A lone tryptophan, the only one in the whole target, sits in a loop of this protein with a glutamate just before it and a serine just after. It is wide, flat and mostly nonpolar, the kind of surface a binder can use. Nearby strands and a helix offer greasy side chains, mixed with lysines that carry positive charge. The target is UPF0235 protein D7H99_01040, from Archaea, and the binder is a nanobody, a small single-domain antibody fragment.

Target sequence: MTLDGQAILHVKVHPAAKEEGIIGYNEWSGELKIAVKAIAEGGKANKALIHVISKSFNLPKEAVEITTGLKLKSKKVKLSTTDIQQIKDIIERKLA

Starting nanobody: QVQLQESGGGLVQAGDSLRLSCAASGRTSGITAMGWFRQAPGKEREFVAASGRRIEYADSVKGRFTISRNNAKNTVYLQMNSLKPEDTAVYYCVASELTVSSDPDRGNFTNYWGQGTQVTVSS

Predicted structure:
């Protein structure tokens, strides 16, 4: 049995930040605000985003894919996981 | 699954103060933020204030409005001071629940809205 093993996150990337991680959300856009230390140059912010998400959700990098918005700060990120509730729980703890 | 009950609207004069309240009931354990939006006649609904991890205000109300929250009562308040005719609008309480979905067209949050309370500020 396969339960589609994925979650989709809508994120807004804040590059060149002093600290990295999940820093908030935007109710209008439904986006999570994620800060990365990397600058928005040559895909560096995208790689940093993948690492921050991988570490934040305890997923291998291969389970994290930016599916939309490679050149935009607003992105959709697919997480390959069967435990959607764990993803929700982690976000809630970081936003608390 | 979440119901919002607003109160405190009314007719006031410019310079007056008014306090809005909004109580959430139902399955409230998943609510991560509560706040207020407003809509004036002929205009799009606009953000006013929210209380979640951080407190945020629209620029047009900073310094005049204060949002506060009583988590034990699942209630959010909007203290509106120095009211102007431009503040006339229907004020909607909103509560935001985090949702995570496999649907790429859904955002990360489900919002619940109250029915709105009218605030009218006469000159």
């Amino acid at each position: 049995m396969t339960l589609d093993g994925q979650a989709i996150l809508h994120v807004k990337v804040h590059p060149a930040a002093k600290e990295e991680g999940i820093i908030g959300y935007n109710e209008w856009s439904g986006e999570l605000k994620i800060a990365v230390k990397a600058i928005a140059e040559g895909g560096k912010a995208n790689k940093a985003l993948i690492h921050v998400i991988s570490k934040s959700f305890n997923l291998p990098k291969e389970a994290v894919e930016i599916t939309t918005g490679l050149k935009l700060k607003s992105k959709k990120v697919k997480l390959s996981t069967t435990d959607i509730q764990q993803i929700k729980d982690i976000i809630e703890r970081k936003l608390a | 699954q979440v119901q919002l009950q607003e109160s405190g609207g009314g007719l006031v004069q410019a310079g007056d103060s008014l306090r809005l309240s909004c109580a959430a009931s139902g399955r409230t354990s998943g609510i991560t933020a509560m706040g207020w939006f407003r809509q004036a006649p002929g205009k799009e609904r606009e953000f006013v204030a929210a209380s979640g991890r951080r407190i945020e205000y629209a620029d047009s109300v900073k310094g005049r409005f204060t949002i506060s929250r009583n988590n034990a009562k699942n209630t959010v308040y909007l203290q509106m001071n120095s009211l102007k005719p431009e503040d006339t609008a229907v004020y909607y309480c909103v509560a935001s629940e985090l949702t995570v979905s496999s649907d790429p067209d859904r955002g990360n949050f489900t919002n619940y809205w109250g029915q709105g309370t009218q605030v009218t500020v006469s000159s």

Residues are numbered sequentially along each chain, not by an antibody scheme. The tryptophan is therefore the target's Trp28, between Glu27 and Ser29. Both the structures and the effects on binding are computed, by judging interfaces that a model built; nothing here is measured. Each mutant is compared with the parent sequence, meaning the best design so far. Try to answer each question before reading on.

### Mutant 1: V94F and S102N

Both edits fall in CDR3, the nanobody's longest binding loop. The starting design is not placed on the target with any confidence, so what Val94 and Ser102 touch is unknown. Explain how V94F with S102N changes binding to the target.

Prediction: it erodes binding, so the parent sequence stays. The mutant has no reliable placement either, and contacts cannot explain the result. Phenylalanine is much bulkier than valine, which may be part of the trouble.

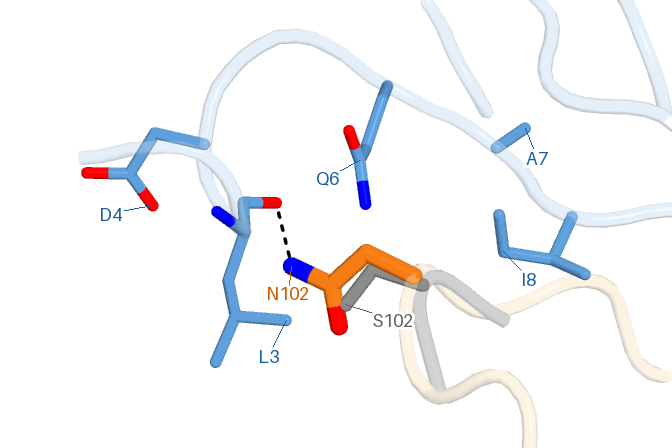
S102N beside the target's Leu3, Asp4, Gln6, Ala7 and Ile8, with the old side chain gray, the new one orange and the target's residues blue. These views use one predicted model apiece and draw its polar contacts as dashes; the discussion ignores those that don't recur across predictions.

### Mutant 2: S101P and F109L

Ser101 and Phe109 are also in CDR3, and their partners in the parent sequence are still unknown. I need a binder at least as good as the parent sequence. Does the mutant with S101P and F109L clear that bar?

Prediction: no, it is expected to fall short, and neither edit is kept. Its contacts remain uncertain. Proline stiffens a backbone, which may suit this loop poorly, but the pair does not show which edit does the harm.

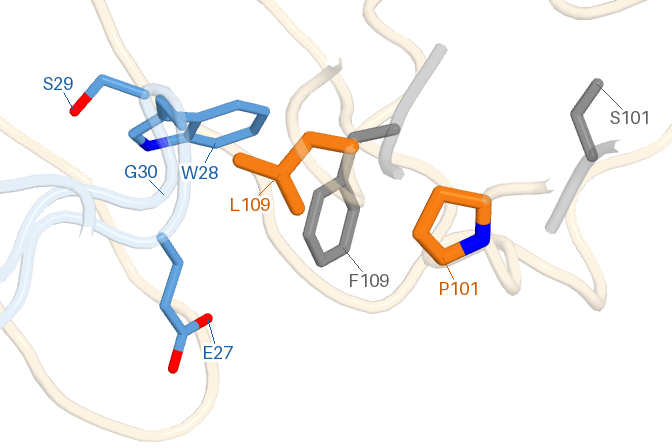
F109L and S101P, the old binder laid onto the new pose, near the target's Glu27, Trp28, Ser29 and Gly30.

### Mutant 3: S101F and N108I

Here two polar CDR3 residues, Ser101 and Asn108, give way to nonpolar ones. What the old pair touches is not settled. Comment on whether S101F with N108I favors or disfavors binding to the target.

Prediction: it does neither; the mutant comes out about level with the parent sequence, which stays in place. With no dependable contacts before or after, the tie has no clear explanation.

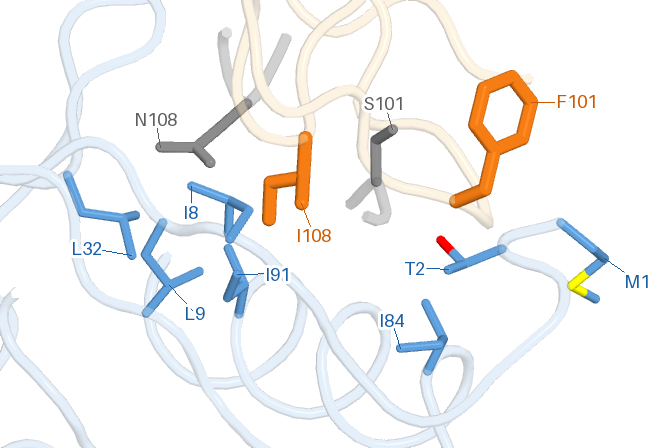
N108I and S101F beside the target's Met1, Thr2, Ile8, Leu9, Leu32, Ile84 and Ile91.

### Mutant 4: P104A and G107L

Pro104 and Gly107 both shape the CDR3 backbone, one by being rigid and the other by being flexible. Their neighbors on the target are unknown at this stage. I'm worried that P104A with G107L might wreck binding. Should I be?

Prediction: yes, binding is predicted to worsen, and the parent sequence is unchanged. The new contacts are no clearer than the old. Swapping out two residues with unusual backbone behavior may disturb the loop's shape.

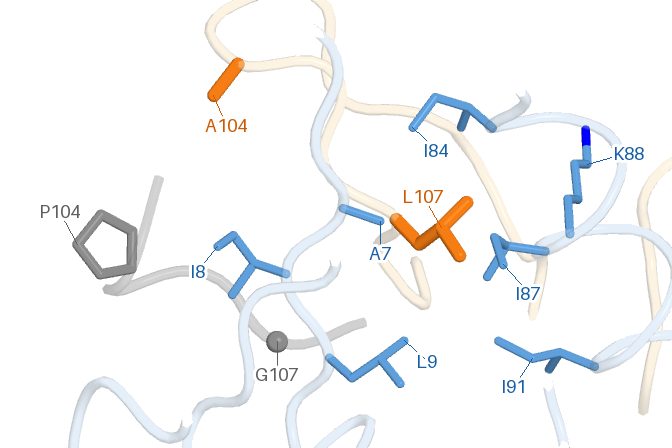
G107L and P104A, the old binder laid onto the new pose, near the target's Ala7, Ile8, Leu9, Ile84, Ile87, Lys88 and Ile91.

### Mutant 5: R53A and V94L

Arg53 is in CDR2, the shorter loop beside CDR3, and Val94 is at the start of CDR3. Neither has a trustworthy contact to report. Explain how R53A with V94L changes binding to the target.

Prediction: it erodes binding, and both edits are dropped. The modeled contacts are still too uncertain to say why. Alanine lacks arginine's length and positive charge, so that loss may contribute.

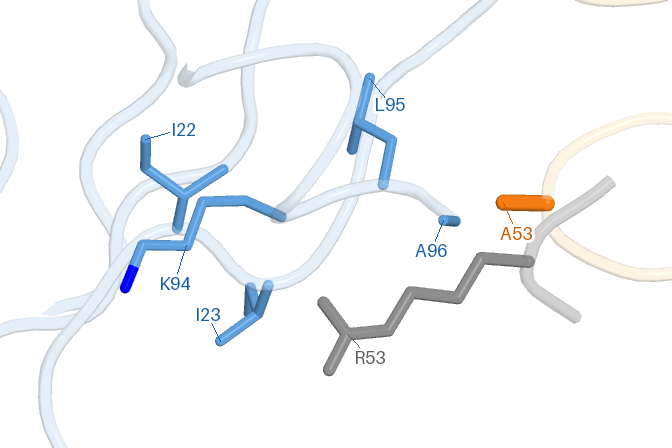
R53A beside the target's Ile22, Ile23, Lys94, Leu95 and Ala96.

### Mutant 6: S102V and F109I

This mutant revisits two CDR3 positions, trading a hydroxyl for a methyl-rich side chain and an aromatic ring for a branched one. The old contacts are unresolved. I need a binder at least as good as the parent sequence. Does S102V with F109I clear that bar?

Prediction: no, it is expected to fall short, and the parent sequence stands. No reliable contacts emerge. Losing the polar hydroxyl at 102 may matter, though the pair leaves this open.

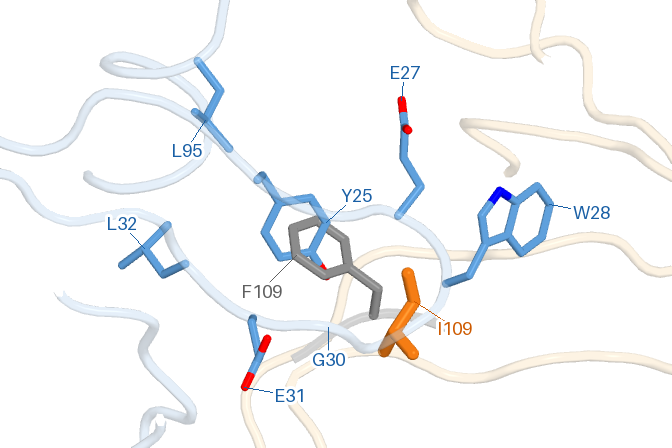
F109I beside the target's Tyr25, Glu27, Trp28, Gly30, Glu31, Leu32 and Leu95.

### Mutant 7: N108L and N111L

Asn108 and Asn111, polar residues late in CDR3, both become leucine. Their contacts in the parent sequence are unknown. Comment on whether N108L with N111L favors or disfavors binding to the target.

Prediction: it favors binding, and both leucines join the new parent sequence. The interface is now modeled clearly. Leu108 lies against the target's Leu32 and shares a backbone-to-backbone hydrogen bond with Gly30, while Leu111 rests on Trp28. Nonpolar side chains probably suit these nonpolar neighbors better than asparagine does, although N108I with S101F brought no gain.

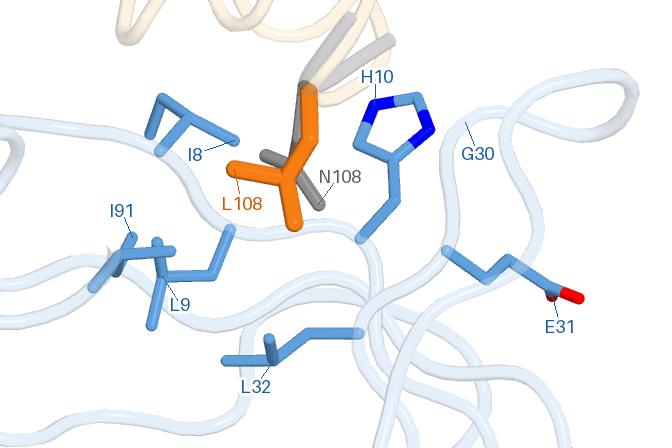
N108L beside the target's Ile8, Leu9, His10, Gly30, Glu31, Leu32 and Ile91.

### Mutant 8: S102R and F109L

In the new parent sequence, Ser102 lies against the target's Gln6 and hydrogen-bonds to it through its own backbone. Phe109 covers Tyr25, Glu27 and Gly30. I'm worried that S102R with F109L might wreck binding. Should I be?

Prediction: yes, binding is predicted to worsen by a large margin, and the parent sequence stays. The confident interface is lost, so no new contacts can be named. Arginine's bulk and charge may fit badly where a small serine sat against Gln6.

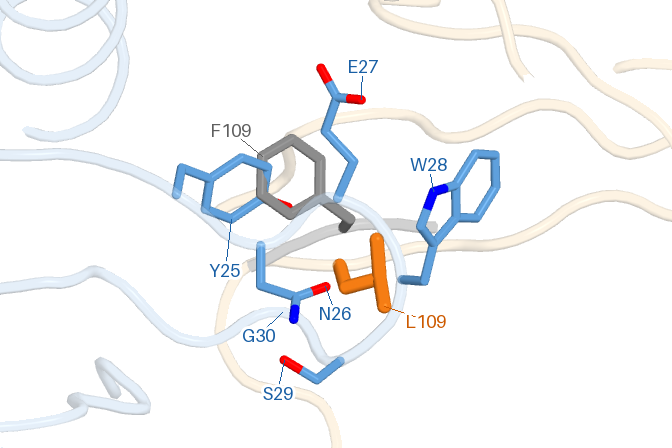
F109L beside the target's Tyr25, Asn26, Glu27, Trp28, Ser29 and Gly30.

### Mutant 9: S96N and S102D

Ser96, early in CDR3, sits against the target's Glu27 and Trp28. Ser102 again holds Gln6 through its backbone. Explain how S96N with S102D changes binding to the target.

Prediction: it badly erodes binding, and neither edit is kept. Once more the model loses its sure placement. Asparagine is larger than serine, and aspartate adds a negative charge; either could upset the fit, and the pair does not separate them.

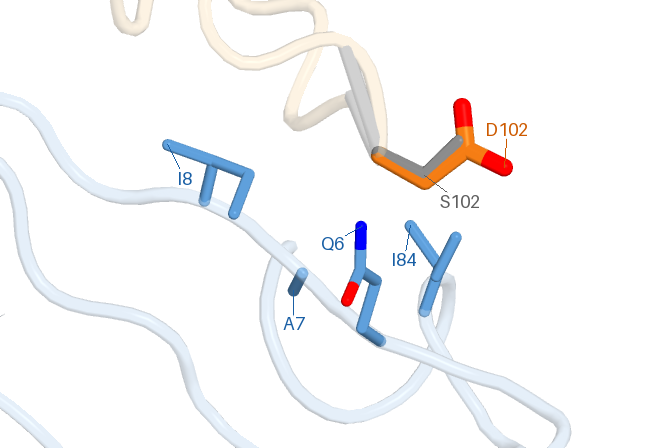
S102D beside the target's Gln6, Ala7, Ile8 and Ile84.

### Mutant 10: S96Y and S101F

Ser96 still borders Glu27 and Trp28. Ser101 makes a backbone-to-backbone hydrogen bond with the target's Ile8. Both small residues become large aromatic ones. I need a binder at least as good as the parent sequence. Does S96Y with S101F clear that bar?

Prediction: no, it is expected to fall far short, and the parent sequence holds. Neither new ring has a dependable contact. Crowding is the likely cause, since both serines sit close to the target.

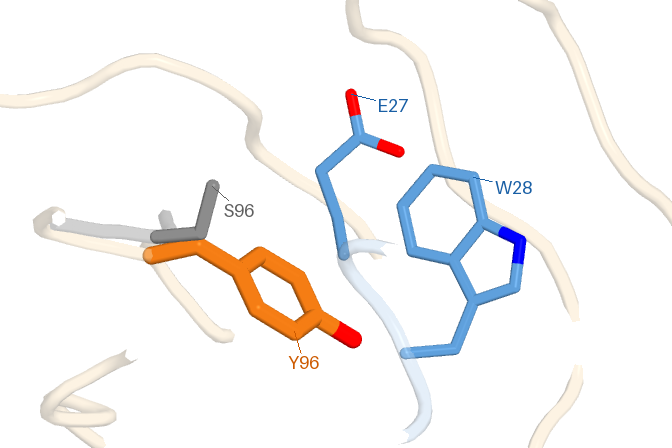
S96Y beside the target's Glu27 and Trp28.

### Mutant 11: S102T and F109A

Ser102 keeps its backbone bond to Gln6 in the parent sequence, and Phe109 lies over Tyr25, Glu27 and Gly30. The edits add one methyl group at 102 and remove a whole ring at 109. Comment on whether S102T with F109A favors or disfavors binding to the target.

Prediction: it favors binding, and both edits enter the parent sequence. Thr102 keeps the Gln6 contacts, while Ala109 only grazes Glu27 and Gly30. Elsewhere, Thr32 hydrogen-bonds to Tyr25, Ser96 bonds to the backbone of Glu27, and Leu98 meets Tyr25. The binder's Phe37 leaves Trp28, and Pro104 leaves Ile8. The contacts gained may outweigh those given up.

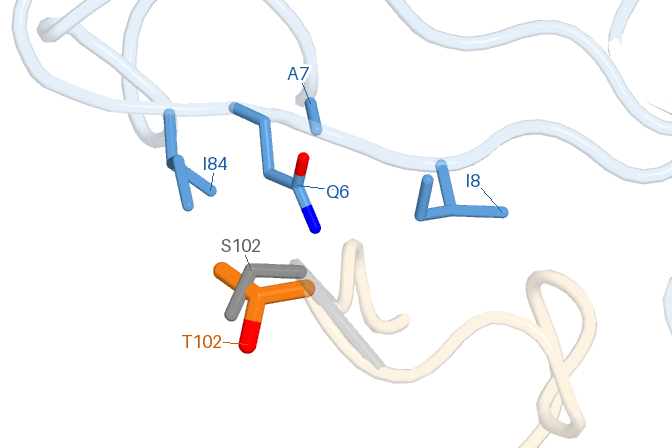
S102T beside the target's Gln6, Ala7, Ile8 and Ile84.

### Mutant 12: V100I and G107F

Val100, in the middle of CDR3, nestles against the target's Ile84, Ile87 and Lys88 on a helix. Gly107 comes only lightly near His10, Ser29 and Gly30. I'm worried that V100I with G107F might wreck binding. Should I be?

Prediction: yes, binding is predicted to worsen greatly, and the parent sequence is unchanged. The interface is no longer modeled with confidence. Isoleucine is a mild change, but phenylalanine is far larger than glycine and may crowd its surroundings.

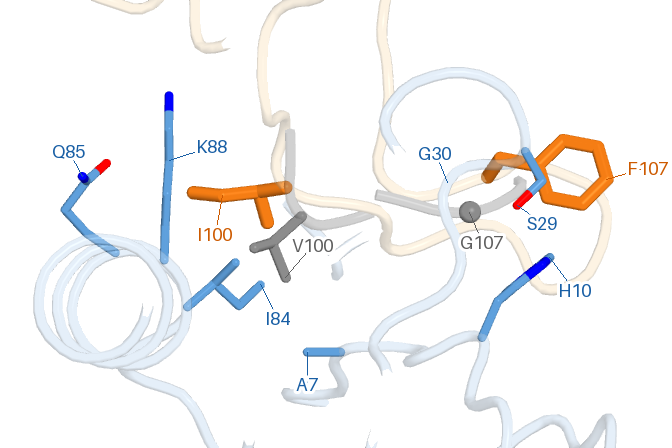
V100I and G107F beside the target's Ala7, His10, Ser29, Gly30, Ile84, Gln85 and Lys88.

### Mutant 13: T32N and A50G

Thr32, in CDR1, touches the target's Tyr25 and hydrogen-bonds to it. Ala50, in CDR2, rests on Trp28. Explain how T32N with A50G changes binding to the target.

Prediction: it boosts binding, and both edits are carried forward. Oddly, their own contacts weaken: Asn32 only brushes Tyr25 and Glu27, and Gly50 only brushes Trp28. Meanwhile the binder's Phe37 and Phe47 now lie against Trp28, though Glu56 comes near the like-charged Glu27 and Leu98 leaves Glu92. The aromatic contacts with Trp28 may explain the gain.

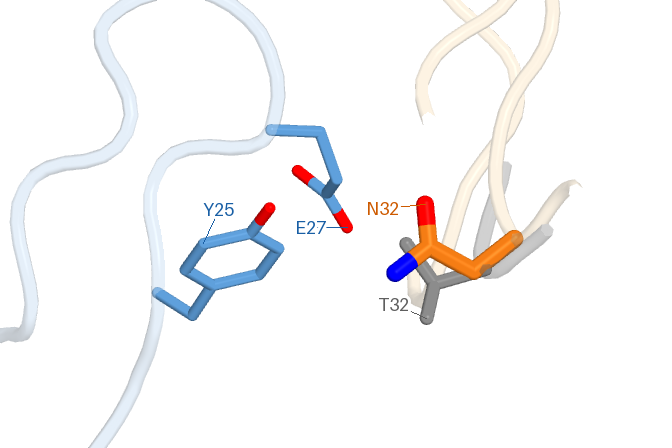
T32N beside the target's Tyr25 and Glu27.

### Mutant 14: R53N and D105I

Arg53 lies along the target's Leu95 and hydrogen-bonds to Glu27 through its backbone. Asp105, in CDR3, forms a salt bridge with Lys76. I need a binder at least as good as the parent sequence. Does R53N with D105I clear that bar?

Prediction: no, it is expected to fall short, and neither edit is kept. Asn53 retains the backbone bond but loses Leu95. Ile105 has only faint contact with His10 and Lys76, and, being uncharged, cannot replace the salt bridge. That loss is a likely contributor.

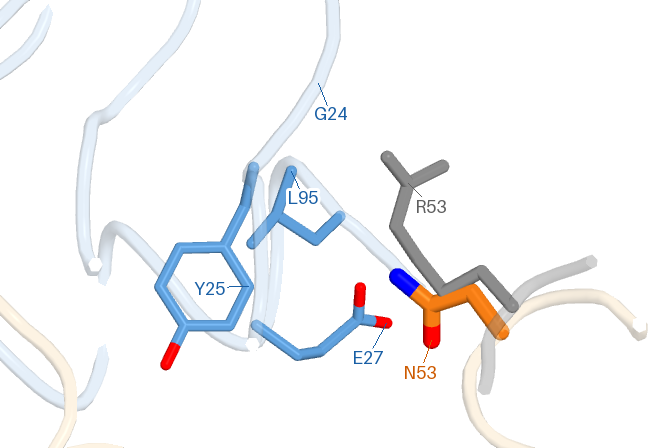
R53N beside the target's Gly24, Tyr25, Glu27 and Leu95.

### Mutant 15: V100W and L108W

Val100 still sits against Ile84, Ile87 and Lys88. Leu108 is a hub: it lies among the target's Leu9, Tyr25, Gly30, Leu32 and Ile91, and its backbone hydrogen-bonds to Tyr25 and Gly30. Comment on whether V100W with L108W favors or disfavors binding to the target.

Prediction: it strongly disfavors binding, so the parent sequence stays. The new rings do find partners, Trp100 at Lys88 and Ile91, and Trp108 at Ala7, Leu9, Ile87 and Ile91. But the backbone bonds at 108 vanish, as do those from Ser101 to Ile8 and Thr102 to Gln6, and Leu98 leaves Lys88. The bulky rings probably cost more hydrogen bonding than their greasy contact repays.

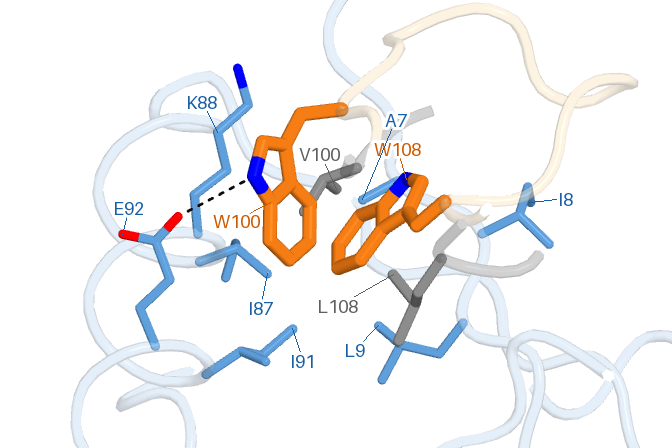
L108W and V100W beside the target's Ala7, Ile8, Leu9, Ile87, Lys88, Ile91 and Glu92.

### Mutant 16: A33T and L108S

Ala33, in CDR1, touches Glu27 and Trp28. Leu108 keeps the broad nonpolar contacts and backbone bonds just described. I'm worried that A33T with L108S might wreck binding. Should I be?

Prediction: no, it seems to leave binding about as it was, and the parent sequence is retained. Thr33 keeps both contacts. Ser108 gives up the side-chain packing but holds its backbone bonds to Tyr25 and Gly30, which may cushion the loss. Leu98 moves from Lys88 to Glu92, and Arg53 loses its bond to Glu27.

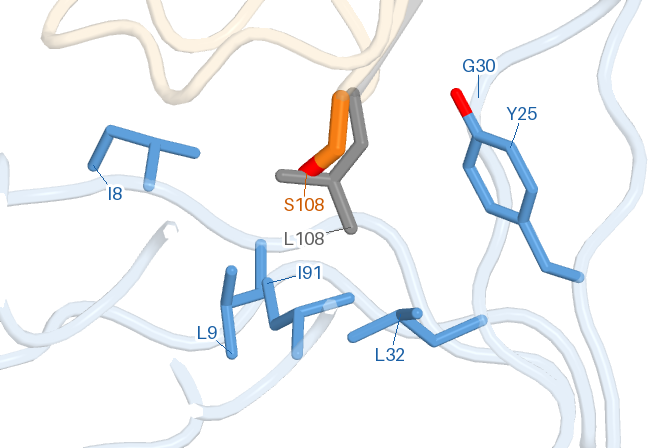
L108S beside the target's Ile8, Leu9, Tyr25, Gly30, Leu32 and Ile91.

### Mutant 17: E97S and L111V

Glu97, in CDR3, has a slight contact with the target's Tyr25. Leu111 rests on Trp28. Explain how E97S with L111V changes binding to the target.

Prediction: it severely erodes binding, and both edits are set aside. Yet Ser97 still lightly meets Tyr25, and Val111 still rests on Trp28. The contacts therefore do not explain the size of the drop.

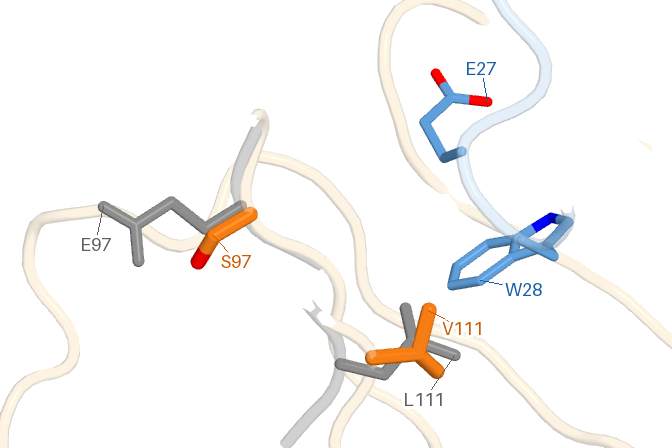
L111V and E97S beside the target's Glu27 and Trp28.

### Mutant 18: G107A and L108M

Gly107 lightly meets His10, Ser29 and Gly30. Leu108 still joins its nonpolar cluster and makes its two backbone bonds. I need a binder at least as good as the parent sequence. Does G107A with L108M clear that bar?

Prediction: yes, and it is expected to surpass it; both edits are carried forward. Ala107 settles against Gly30. Met108 lies along Leu9, His10 and Gly30 and keeps both backbone bonds. Leu98 gains a backbone hydrogen bond to Lys88, while Leu111 loses Trp28. Methionine probably works because it stays nonpolar without a bulky ring.

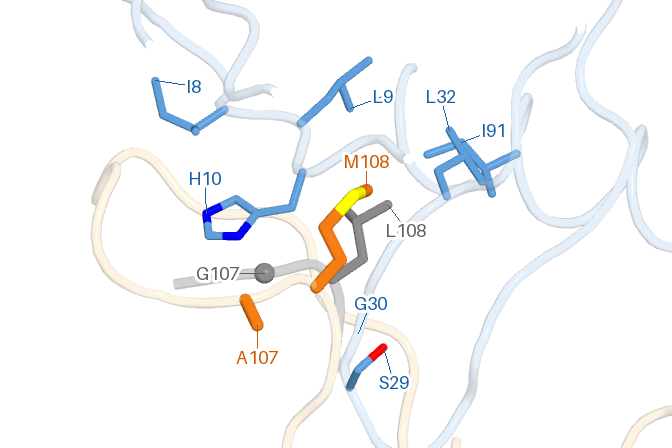
L108M and G107A beside the target's Ile8, Leu9, His10, Ser29, Gly30, Leu32 and Ile91.

### Mutant 19: G52A and L98D

Gly52, in CDR2, only just reaches Glu27. Leu98, in CDR3, lies against Tyr25 and Lys88 and hydrogen-bonds to Lys88 through its backbone. Comment on whether G52A with L98D favors or disfavors binding to the target.

Prediction: it strongly disfavors binding, and neither edit is kept. The confident placement disappears. Aspartate is charged and cannot offer leucine's nonpolar contact with Tyr25, a likely reason even with the oppositely charged Lys88 nearby.

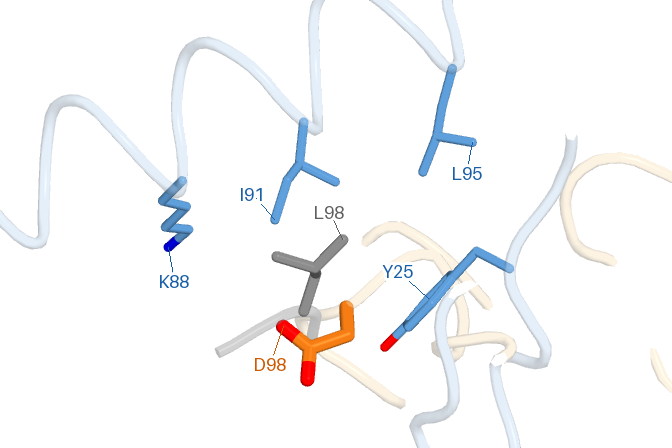
L98D, the variant laid onto the earlier design's pose, beside the target's Tyr25, Lys88, Ile91 and Leu95.

### The best design

The best design is the parent sequence left by G107A with L108M. It is predicted to bind far better than the start, and differs from it by T32N, A50G, S102T, G107A, N108M, F109A and N111L.

Final nanobody: QVQLQESGGGLVQAGDSLRLSCAASGRTSGINAMGWFRQAPGKEREFVAGSGRRIEYADSVKGRFTISRNNAKNTVYLQMNSLKPEDTAVYYCVASELTVSTDPDRAMATLYWGQGTQVTVSS

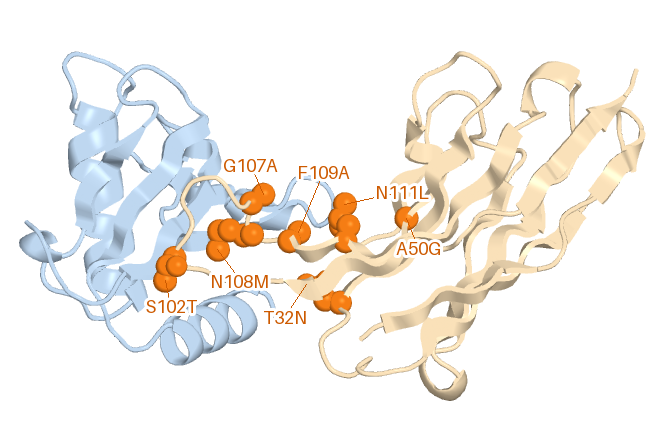
The whole final complex, with the target pale blue, the binder pale orange and the side chains that differ from the start shown as orange spheres.

### What this target wants from a binder

Every mutant carries two edits, so these lessons describe what the predictions favor, not the proven effect of any single residue.

Around the target's Trp28, they favor aromatic and small side chains together. Phe37, Phe47, Val94 and Ala33 all touch it, and threonine at 33 does no evident harm. Position 96 favors serine, whose side chain bonds to the backbone of Glu27; asparagine and tyrosine there both appear in heavily losing pairs.

Along the helix, Val100 fills the space by Ile84, Ile87 and Lys88, and larger replacements appear only in losing pairs. Leu98 should stay nonpolar to meet Tyr25 and Lys88.

Along the strands, much of the hold comes from the backbone: Ser101 to Ile8, Thr102 to Gln6, Pro104 to His10 and Lys76, Arg106 to His10, and Met108 to Tyr25 and Gly30. Position 102 favors a small hydroxyl side chain, and 107 a very small one. Position 108 favors a flexible nonpolar one, though serine comes out level in its pair. Position 109 does not need its ring, since alanine is in a winning pair. Leucine at 111 arrives with a gain, but its contact with Trp28 does not last.

Charge should be matched. Glu97 pairs with Lys88 and Asp105 with Lys76, while Arg53 reaches Leu95 and Glu27. Glu56, near the like-charged Glu27, is a possible weak spot that no mutant tests.

What the predictions advise against is bulk where the fit is close, above all tryptophan at 100 and 108 together, along with proline at 101 and charge at 98 or 102.